# Designing an antibody against a Nonomuraea DUF2795 protein

The target was a DUF2795 domain-containing protein from Nonomuraea: MTTIPNAIDLLKNLSSVDFPANKQELIRAARERKASKDIIKALETLPDHEMFDDASDVTEALTTRR

The starting antibody Fv, with its heavy (HC) and light (LC) chains each numbered sequentially: VH: QVQLVQSGAEVKKPGSSVKVSCKASGGTLSYSQISWVRQAPGQGLEYLGYILPYVDIARYNQKFKGRVTITADKSTSTAYMELSSLRSEDTAVYYCARREVFSAVGTLLGYWGQGTMVTVSS VL: DVVMTQSPLSLPVTLGQPASISCRSSQSLLRSGSRNSVYWFQQRPGQSPRRLIYKTSNLDSGVPDRFSGSGSGTDFTLKISRVEAEDVGVYYCMQSFGSNYTFGQGTKLEIK

Backbone model:
Amino acid sequence: MTTIPNAIDLLKNLSSVDFPANKQELIRAARERKASKDIIKALETLPDHEMFDDASDVTEALTTRR
Amino acid sequence: QVQLVQSGAEVKKPGSSVKVSCKASGGTLSYSQISWVRQAPGQGLEYLGYILPYVDIARYNQKFKGRVTITADKSTSTAYMELSSLRSEDTAVYYCARREVFSAVGTLLGYWGQGTMVTVSS
Amino acid sequence: DVVMTQSPLSLPVTLGQPASISCRSSQSLLRSGSRNSVYWFQQRPGQSPRRLIYKTSNLDSGVPDRFSGSGSGTDFTLKISRVEAEDVGVYYCMQSFGSNYTFGQGTKLEIK
Repeated sequence: MTTIPNAIDLLKNLSSVDFPANKQELIRAARERKASKDIIKALETLPDHEMFDDASDVTEALTTRR
Repeated sequence: QVQLVQSGAEVKKPGSSVKVSCKASGGTLSYSQISWVRQAPGQGLEYLGYILPYVDIARYNQKFKGRVTITADKSTSTAYMELSSLRSEDTAVYYCARREVFSAVGTLLGYWGQGTMVTVSS
Repeated sequence: DVVMTQSPLSLPVTLGQPASISCRSSQSLLRSGSRNSVYWFQQRPGQSPRRLIYKTSNLDSGVPDRFSGSGSGTDFTLKISRVEAEDVGVYYCMQSFGSNYTFGQGTKLEIK
């Protein structure tokens, strides 16, 4: 787990999201919660065509994308 | 090697509560999703809910709302499931299962505990 | 809640022959550009469930390649290309839509 800027803040920002959600919905939710720029940048690396079932699904995808 | 070790079998009376523990060895609970699933004798699998321990957020199957509480103690790497107002229909093996959320292969319900038999009888 | 319906519920198979297990959801699990909503588990007699397939078609580590998963929308399939004696057990599909996980009833695979 080498590049997630703050795993705890990421999980907090994602665990209250109304899943399932796609990349754009995740970024919108994170911006509404005033997530750090590092979290927004990380979410922007997600694949555009994927639907995520929960926060754990997102963090797993971020781990494999780098 | 990730292992989930659950507490021992329990025999309970109707109307009481049970609390089953699930201890993670060889890893941290902080970046895990811990789910609870049960299986009545001779029956299929039934989902109870999950917890994200580090953020201490739990979600439950609505069927069990009000009766199930899922918690975690990060310092001991242990998750707990408590089921209250027990009935004979709650007799089952209760499993915990873990997803490692920052692993390339850590998808949902990838690692299971050995199960805990809970018998509810008068 | 999404209901997962398995067919058949009992599956006697001759050693070395193929087996196929169907799982149908009560609503489409297809999302924009994604098919990753169904998981398959094997439970051998007296054991905890073991994940075989994650996100519809991905084979879990250590699972023999005679197992495969496919499907989209409402229809999902687990296939075993050549059944071996160790494959005896009950197979469950599960959907993870919205983190409200539901399992199929199970399919008992037996050697006849």

All structures and binding effects described here were predicted, and none was measured.

Trial 1. HC R59Y+G106K replaced an arginine in CDR-H2 and a glycine in CDR-H3. The starting design, the first parent, could not be placed reliably on the target, so its contacts were unknown. If this pair was introduced, binding was predicted to weaken. The variant's placement was just as uncertain, and the parent stayed.

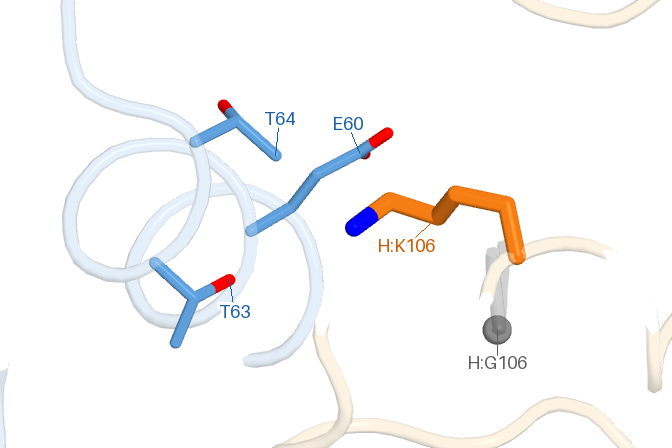
HC G106K near target Glu60, Thr63 and Thr64, with the parent laid onto the variant's pose, the old residue in gray, the new in orange and the target's in blue. Throughout, dashed lines are the polar contacts of just the one model drawn; the discussion ignores those that don't recur across predictions.

Trial 2. LC S32R+G98S enlarged two small residues, in CDR-L1 and CDR-L3. On this prediction, the mutations made binding weaker. No dependable pose emerged to show why.

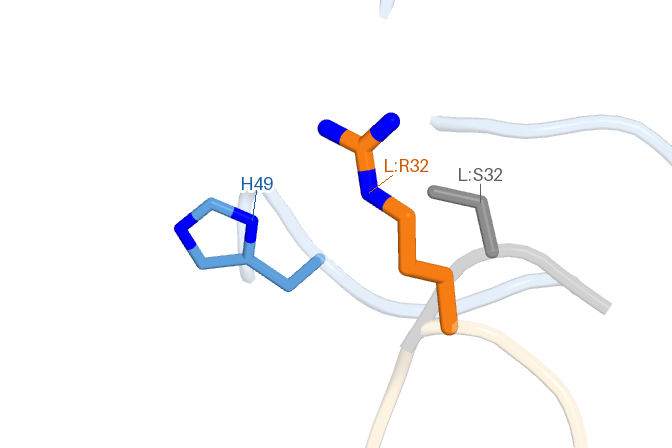
LC S32R beside target His49.

Trial 3. HC R99L+V101Y removed a positive charge from CDR-H3 and added an aromatic ring. Given these mutations, the model expected roughly unaltered binding. The contacts remained unknown, and neither change was kept.

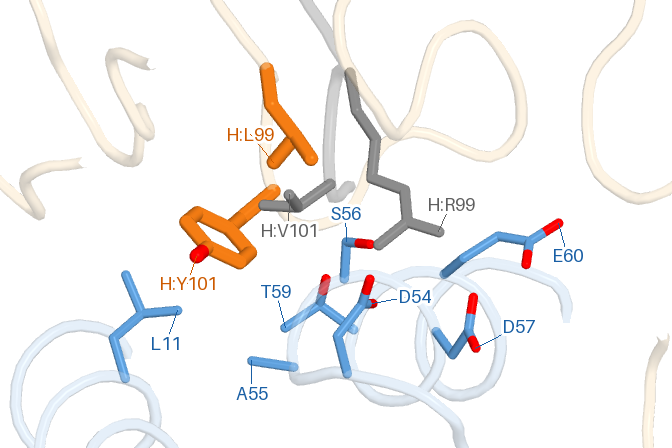
HC R99L+V101Y with target Leu11, Asp54, Ser56, Thr59 and Glu60 among the surrounding residues.

Trial 4. HC F102Y + LC N36H added a hydroxyl to the CDR-H3 phenylalanine and put histidine in CDR-L1. The variant's predicted grip was looser than the parent's. Without a trustworthy pose, the cause stayed open.

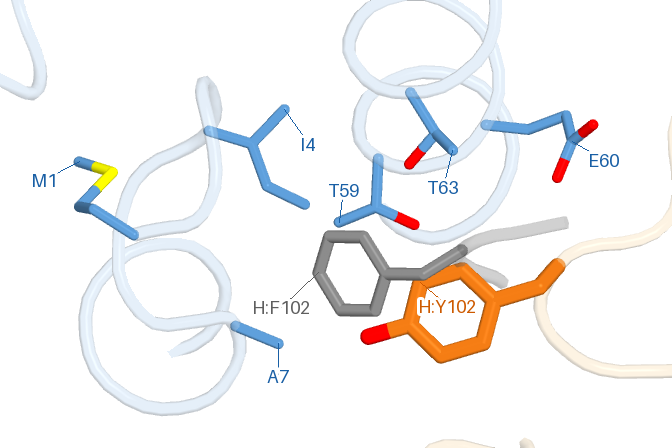
HC F102Y near target Met1, Ile4, Ala7, Thr59, Glu60 and Thr63.

Trial 5. HC Y54L+F102T took one aromatic ring out of CDR-H2 and another out of CDR-H3. With both introduced, binding was expected to weaken. Lost hydrophobic surface may have mattered, but there were no reliable contacts to check.

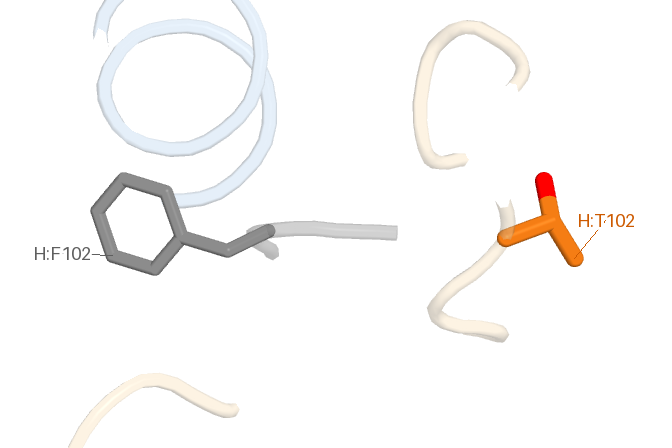
HC F102T, with the parent laid onto the variant's pose and no target residue close enough to draw.

Trial 6. HC A104K + LC G33L swapped tiny residues in CDR-H3 and CDR-L1 for much larger ones. By this prediction, the pair made binding weaker. Crowding or an altered loop shape was plausible, though the complex was too uncertain to tell.

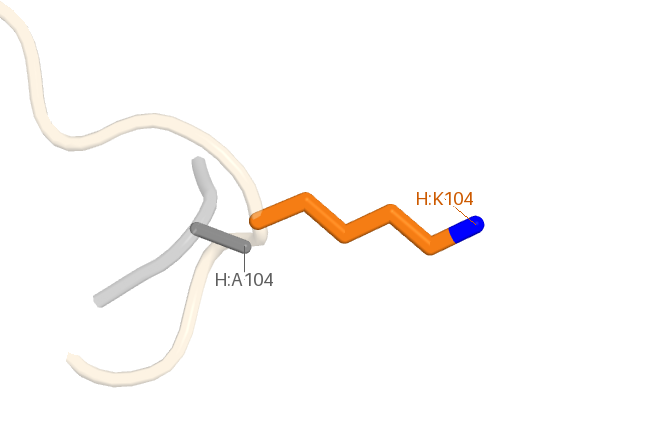
HC A104K, with the parent overlaid on the variant's pose and no target residue within drawing range.

Trial 7. HC V101Q + LC R31W replaced a CDR-H3 valine with a polar residue and a CDR-L1 arginine with an aromatic one. Given the pair, the model expected much the same binding, so the parent stayed. This variant could be placed on the target: HC Gln101 grazed target Glu60, while LC Trp31 found no consistent partner. Such sparse contact may explain the lack of gain.

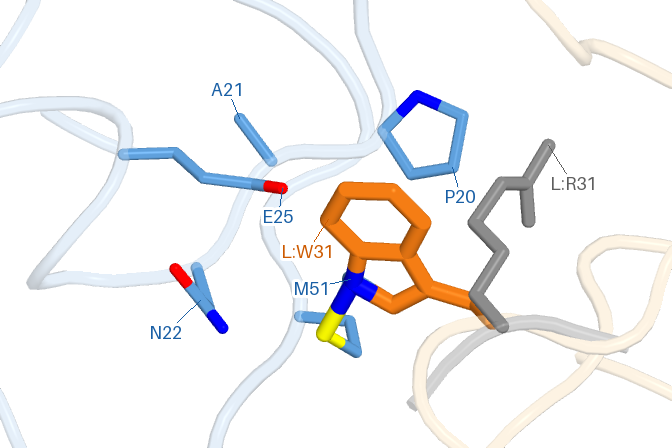
LC R31W near target Pro20, Ala21, Asn22, Glu25 and Met51, with the parent laid onto the variant's pose.

Trial 8. HC Q33T+V101S put short, hydroxyl-bearing side chains in CDR-H1 and CDR-H3. The variant's modelled hold on the target was looser than before. It had no settled pose to account for the loss.

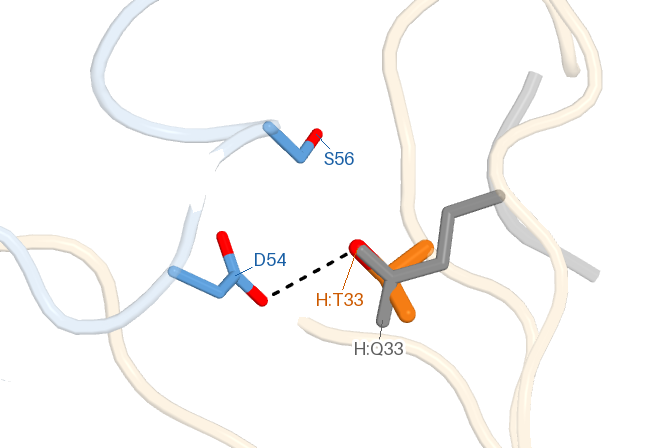
HC Q33T beside target Asp54 and Ser56.

Trial 9. HC Y31S + LC S32T removed a ring from CDR-H1 and added a methyl group in CDR-L1. If both went in, binding was predicted to decline. The structure was again too doubtful to interpret.

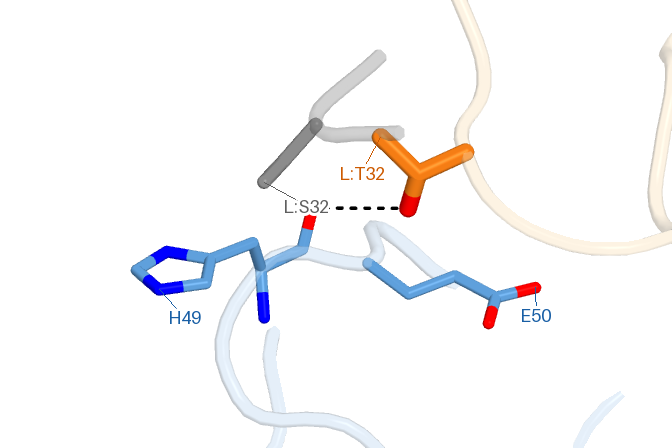
LC S32T near target His49 and Glu50, with the parent overlaid on the variant's pose.

Trial 10. HC Y31G + LC R31S stripped a large side chain from the first CDR of each chain. On this prediction, binding was little different, and the parent was retained. No contacts could be assigned, but the result suggested that neither original side chain contributed much.

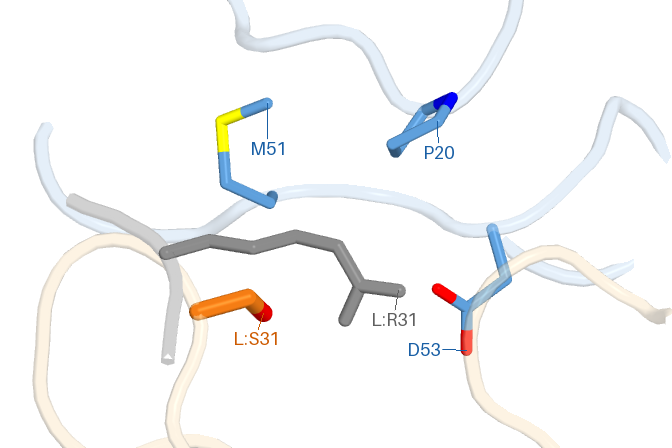
LC R31S near target Pro20, Met51 and Asp53.

Trial 11. HC F102S + LC S32T exchanged the CDR-H3 phenylalanine for serine and repeated the CDR-L1 threonine. Given these changes, the model expected diminished binding. It offered no firm pose, and since both positions had appeared in weaker variants, either could have been responsible.

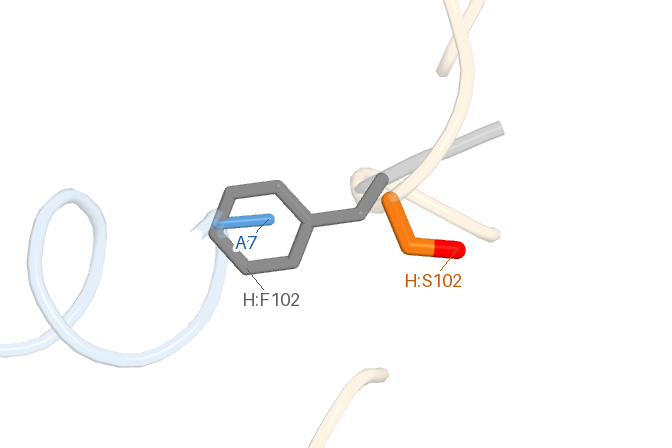
HC F102S near target Ala7, with the parent laid onto the variant's pose.

Trial 12. HC Y31M+A104L put flexible hydrophobic side chains in place of a CDR-H1 tyrosine and a CDR-H3 alanine. The computed grip was looser than the parent's. The contacts were unresolved, though together with trial 6 this hinted that HC 104 suited a small residue.

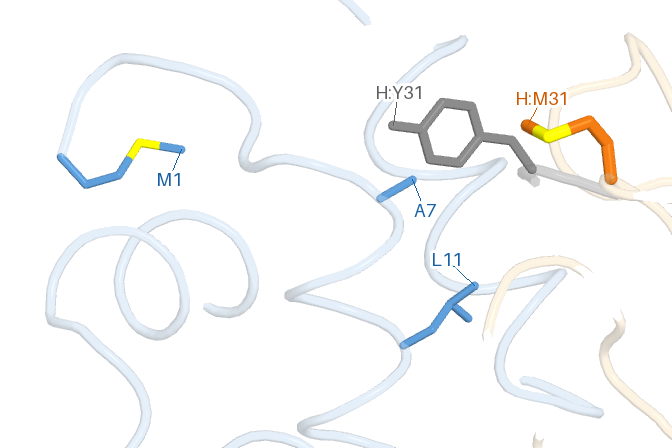
HC Y31M near target Met1, Ala7 and Leu11.

Trial 13. HC G106S + LC S99G removed a glycine from CDR-H3 and added one to CDR-L3. With these introduced, binding was predicted to improve, and the variant became the parent. In its well-defined pose, LC Gly99 formed a backbone-to-backbone hydrogen bond with target Asp53, while HC Ser106 only brushed target Glu60. Glycine allows backbone angles that other residues resist, which may have let the loop make that bond, although neither mutation was tested alone.

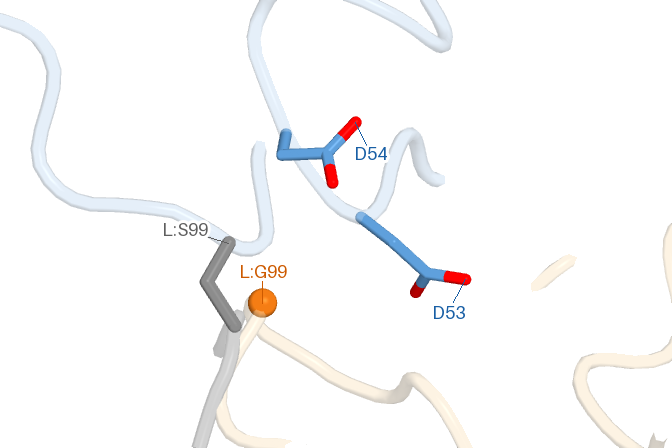
LC S99G beside target Asp53 and Asp54.

Trial 14. HC S106E + LC S32V changed two serines at the fringe of the interface. HC Ser106 had brushed target Glu60, and LC Ser32 had lightly touched target His49, Glu50, Met51 and Asp53. On this prediction, the pair made binding weaker, so it was dropped. The pose also became uncertain. Glutamate might have repelled target Glu60, and valine might have fitted poorly among mostly polar neighbors.

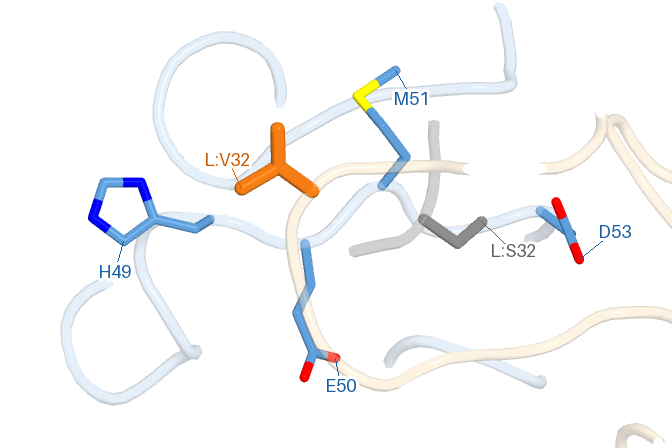
LC S32V near target His49, Glu50, Met51 and Asp53, with the variant laid onto the parent's pose.

Trial 15. HC Y54L+V55I altered adjacent CDR-H2 residues facing a target helix. HC Tyr54 had rested on target Ile8, and HC Val55 on target Leu11 and Lys12. Given these mutations, the model expected greatly improved binding, and both were carried forward. HC Leu54 now lay against target Ala7, Ile8 and Leu11, and HC Ile55 added target Ile8 to the valine's contacts, although HC Tyr31 no longer packed against target Ala7. Together, the branched side chains probably fitted the helix's hydrophobic face more closely. HC Y54L had also appeared in trial 5, where the different partner mutation or parent may have accounted for the opposite result.

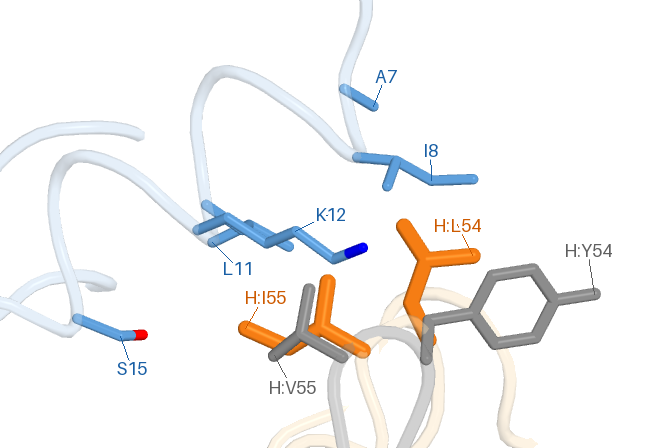
HC Y54L+V55I with target Ala7, Ile8, Leu11, Lys12 and Ser15.

Trial 16. HC L52Y + LC R31Y put tyrosines in CDR-H2 and CDR-L1. HC Leu52 had only skimmed target Ser15 and Ser56, while LC Arg31 had leaned on target Met51. The variant's predicted grip was tighter, making it the new parent. HC Tyr52 packed against target Leu11 and Ala55 and hydrogen-bonded to both the backbone and side chain of target Ser56. LC Tyr31 kept the contact with target Met51, and HC Phe102 gained one with target Leu10. The contacts pointed to HC Tyr52 as the likelier contributor, its ring and hydroxyl suiting a partly oily, partly polar site, but the trial did not separate the two mutations.

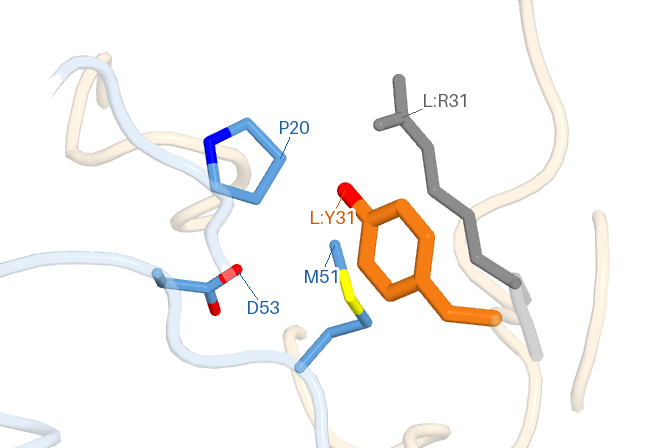
LC R31Y near target Pro20, Met51 and Asp53.

Trial 17. LC S34G+K55F replaced a CDR-L1 serine that had no lasting target contact and a CDR-L2 lysine that formed a salt bridge with target Asp57. If these were introduced, binding was expected to weaken, so the parent stayed. LC Gly34 still had no regular partner, and LC Phe55 hardly reached target Asp57. The hydrogen bond from HC Gln33 to target Ser56 also disappeared, as did the contact between HC Phe102 and target Leu10. The likeliest cost was trading a charge pair for a nonpolar ring beside an acid.

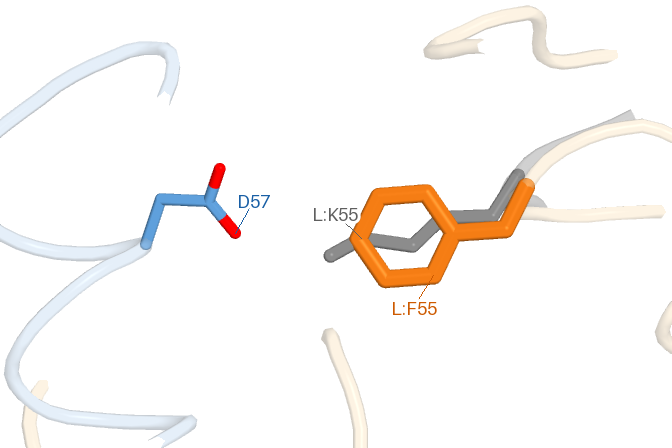
LC K55F beside target Asp57.

Trial 18. HC Y52I + LC G98M changed the tyrosine that engaged target Leu11, Ala55 and Ser56, and a CDR-L3 glycine that grazed target Phe19, Pro20 and Asp53. By this prediction, the pair made binding weaker, and it was not kept. HC Ile52 made only glancing contact with target Leu11 and Ser56, and HC Leu54 lost its packing against target Ala7. LC Met98 settled on target Pro20, but LC Phe97 lost that same contact. Target Glu60 gained a backbone hydrogen bond from HC Ser106 and a salt bridge with LC Lys55, apparently too little to offset these losses and the tyrosine's missing hydrogen bonds.

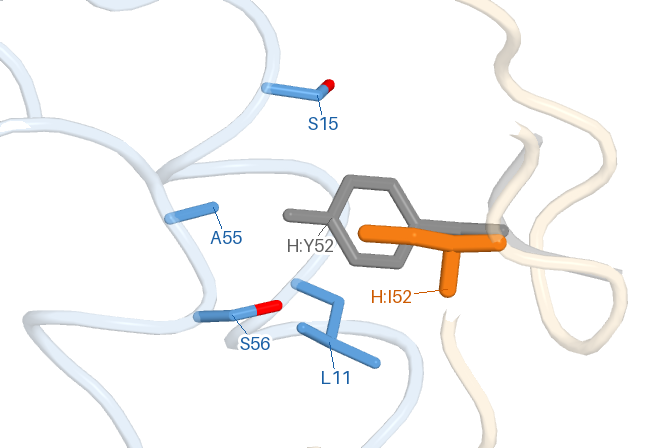
HC Y52I near target Leu11, Ser15, Ala55 and Ser56.

The best design overall came from trial 16 and was predicted to bind far better than the start. It carried HC L52Y+Y54L+V55I+G106S and LC R31Y+S99G.

Its sequence was: VH: QVQLVQSGAEVKKPGSSVKVSCKASGGTLSYSQISWVRQAPGQGLEYLGYIYPLIDIARYNQKFKGRVTITADKSTSTAYMELSSLRSEDTAVYYCARREVFSAVSTLLGYWGQGTMVTVSS VL: DVVMTQSPLSLPVTLGQPASISCRSSQSLLYSGSRNSVYWFQQRPGQSPRRLIYKTSNLDSGVPDRFSGSGSGTDFTLKISRVEAEDVGVYYCMQSFGGNYTFGQGTKLEIK

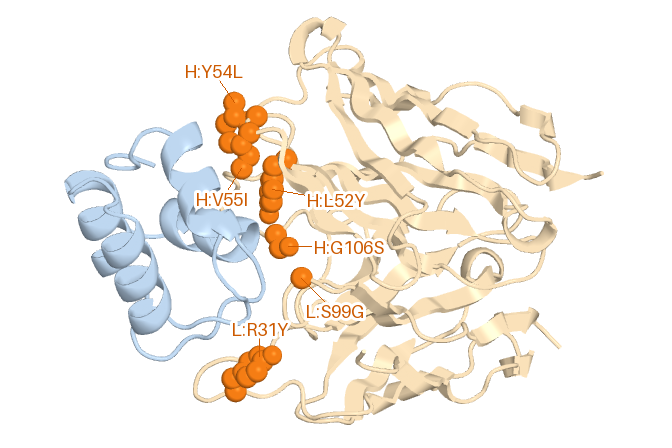
The final complex, with the target in pale blue, the antibody in pale orange and the side chains that differ from the start as orange spheres.

Taken together, the predictions favored a binder with a hydrophobic patch for the target helix around Ala7 to Ser15. Branched aliphatic residues supplied much of it, at HC Leu54, Ile55, Ile57 and Val101, while HC Phe102 covered target Ile4, Ala7, Leu10 and Thr59. At HC 52 they favored tyrosine, which could pack against target Leu11 while joining HC Gln33 in hydrogen bonding to target Ser56.

For the target's acidic stretch, the favored design offered positive charges and hydrogen bonds. HC Arg99 paired with target Asp54 and Glu60, and LC Lys55 with target Asp57. LC Ser37, Ser96 and the Gly99 backbone bonded to target Asp53, and LC Tyr101 to target Asp54. On the neighboring loops, the rings of LC Tyr31 and Phe97 covered target Met51 and Pro20 respectively, and LC Gly33 made a backbone bond with target His49.

The predictions argued against replacing HC Phe102, putting an aliphatic residue at HC 52, removing the charge at LC 55, or enlarging the small residues at HC 104 and LC 32, 33 and 98. Long, charged side chains at HC 106 also fared poorly. Because every trial changed two residues at once, each of these single-position preferences remains an inference.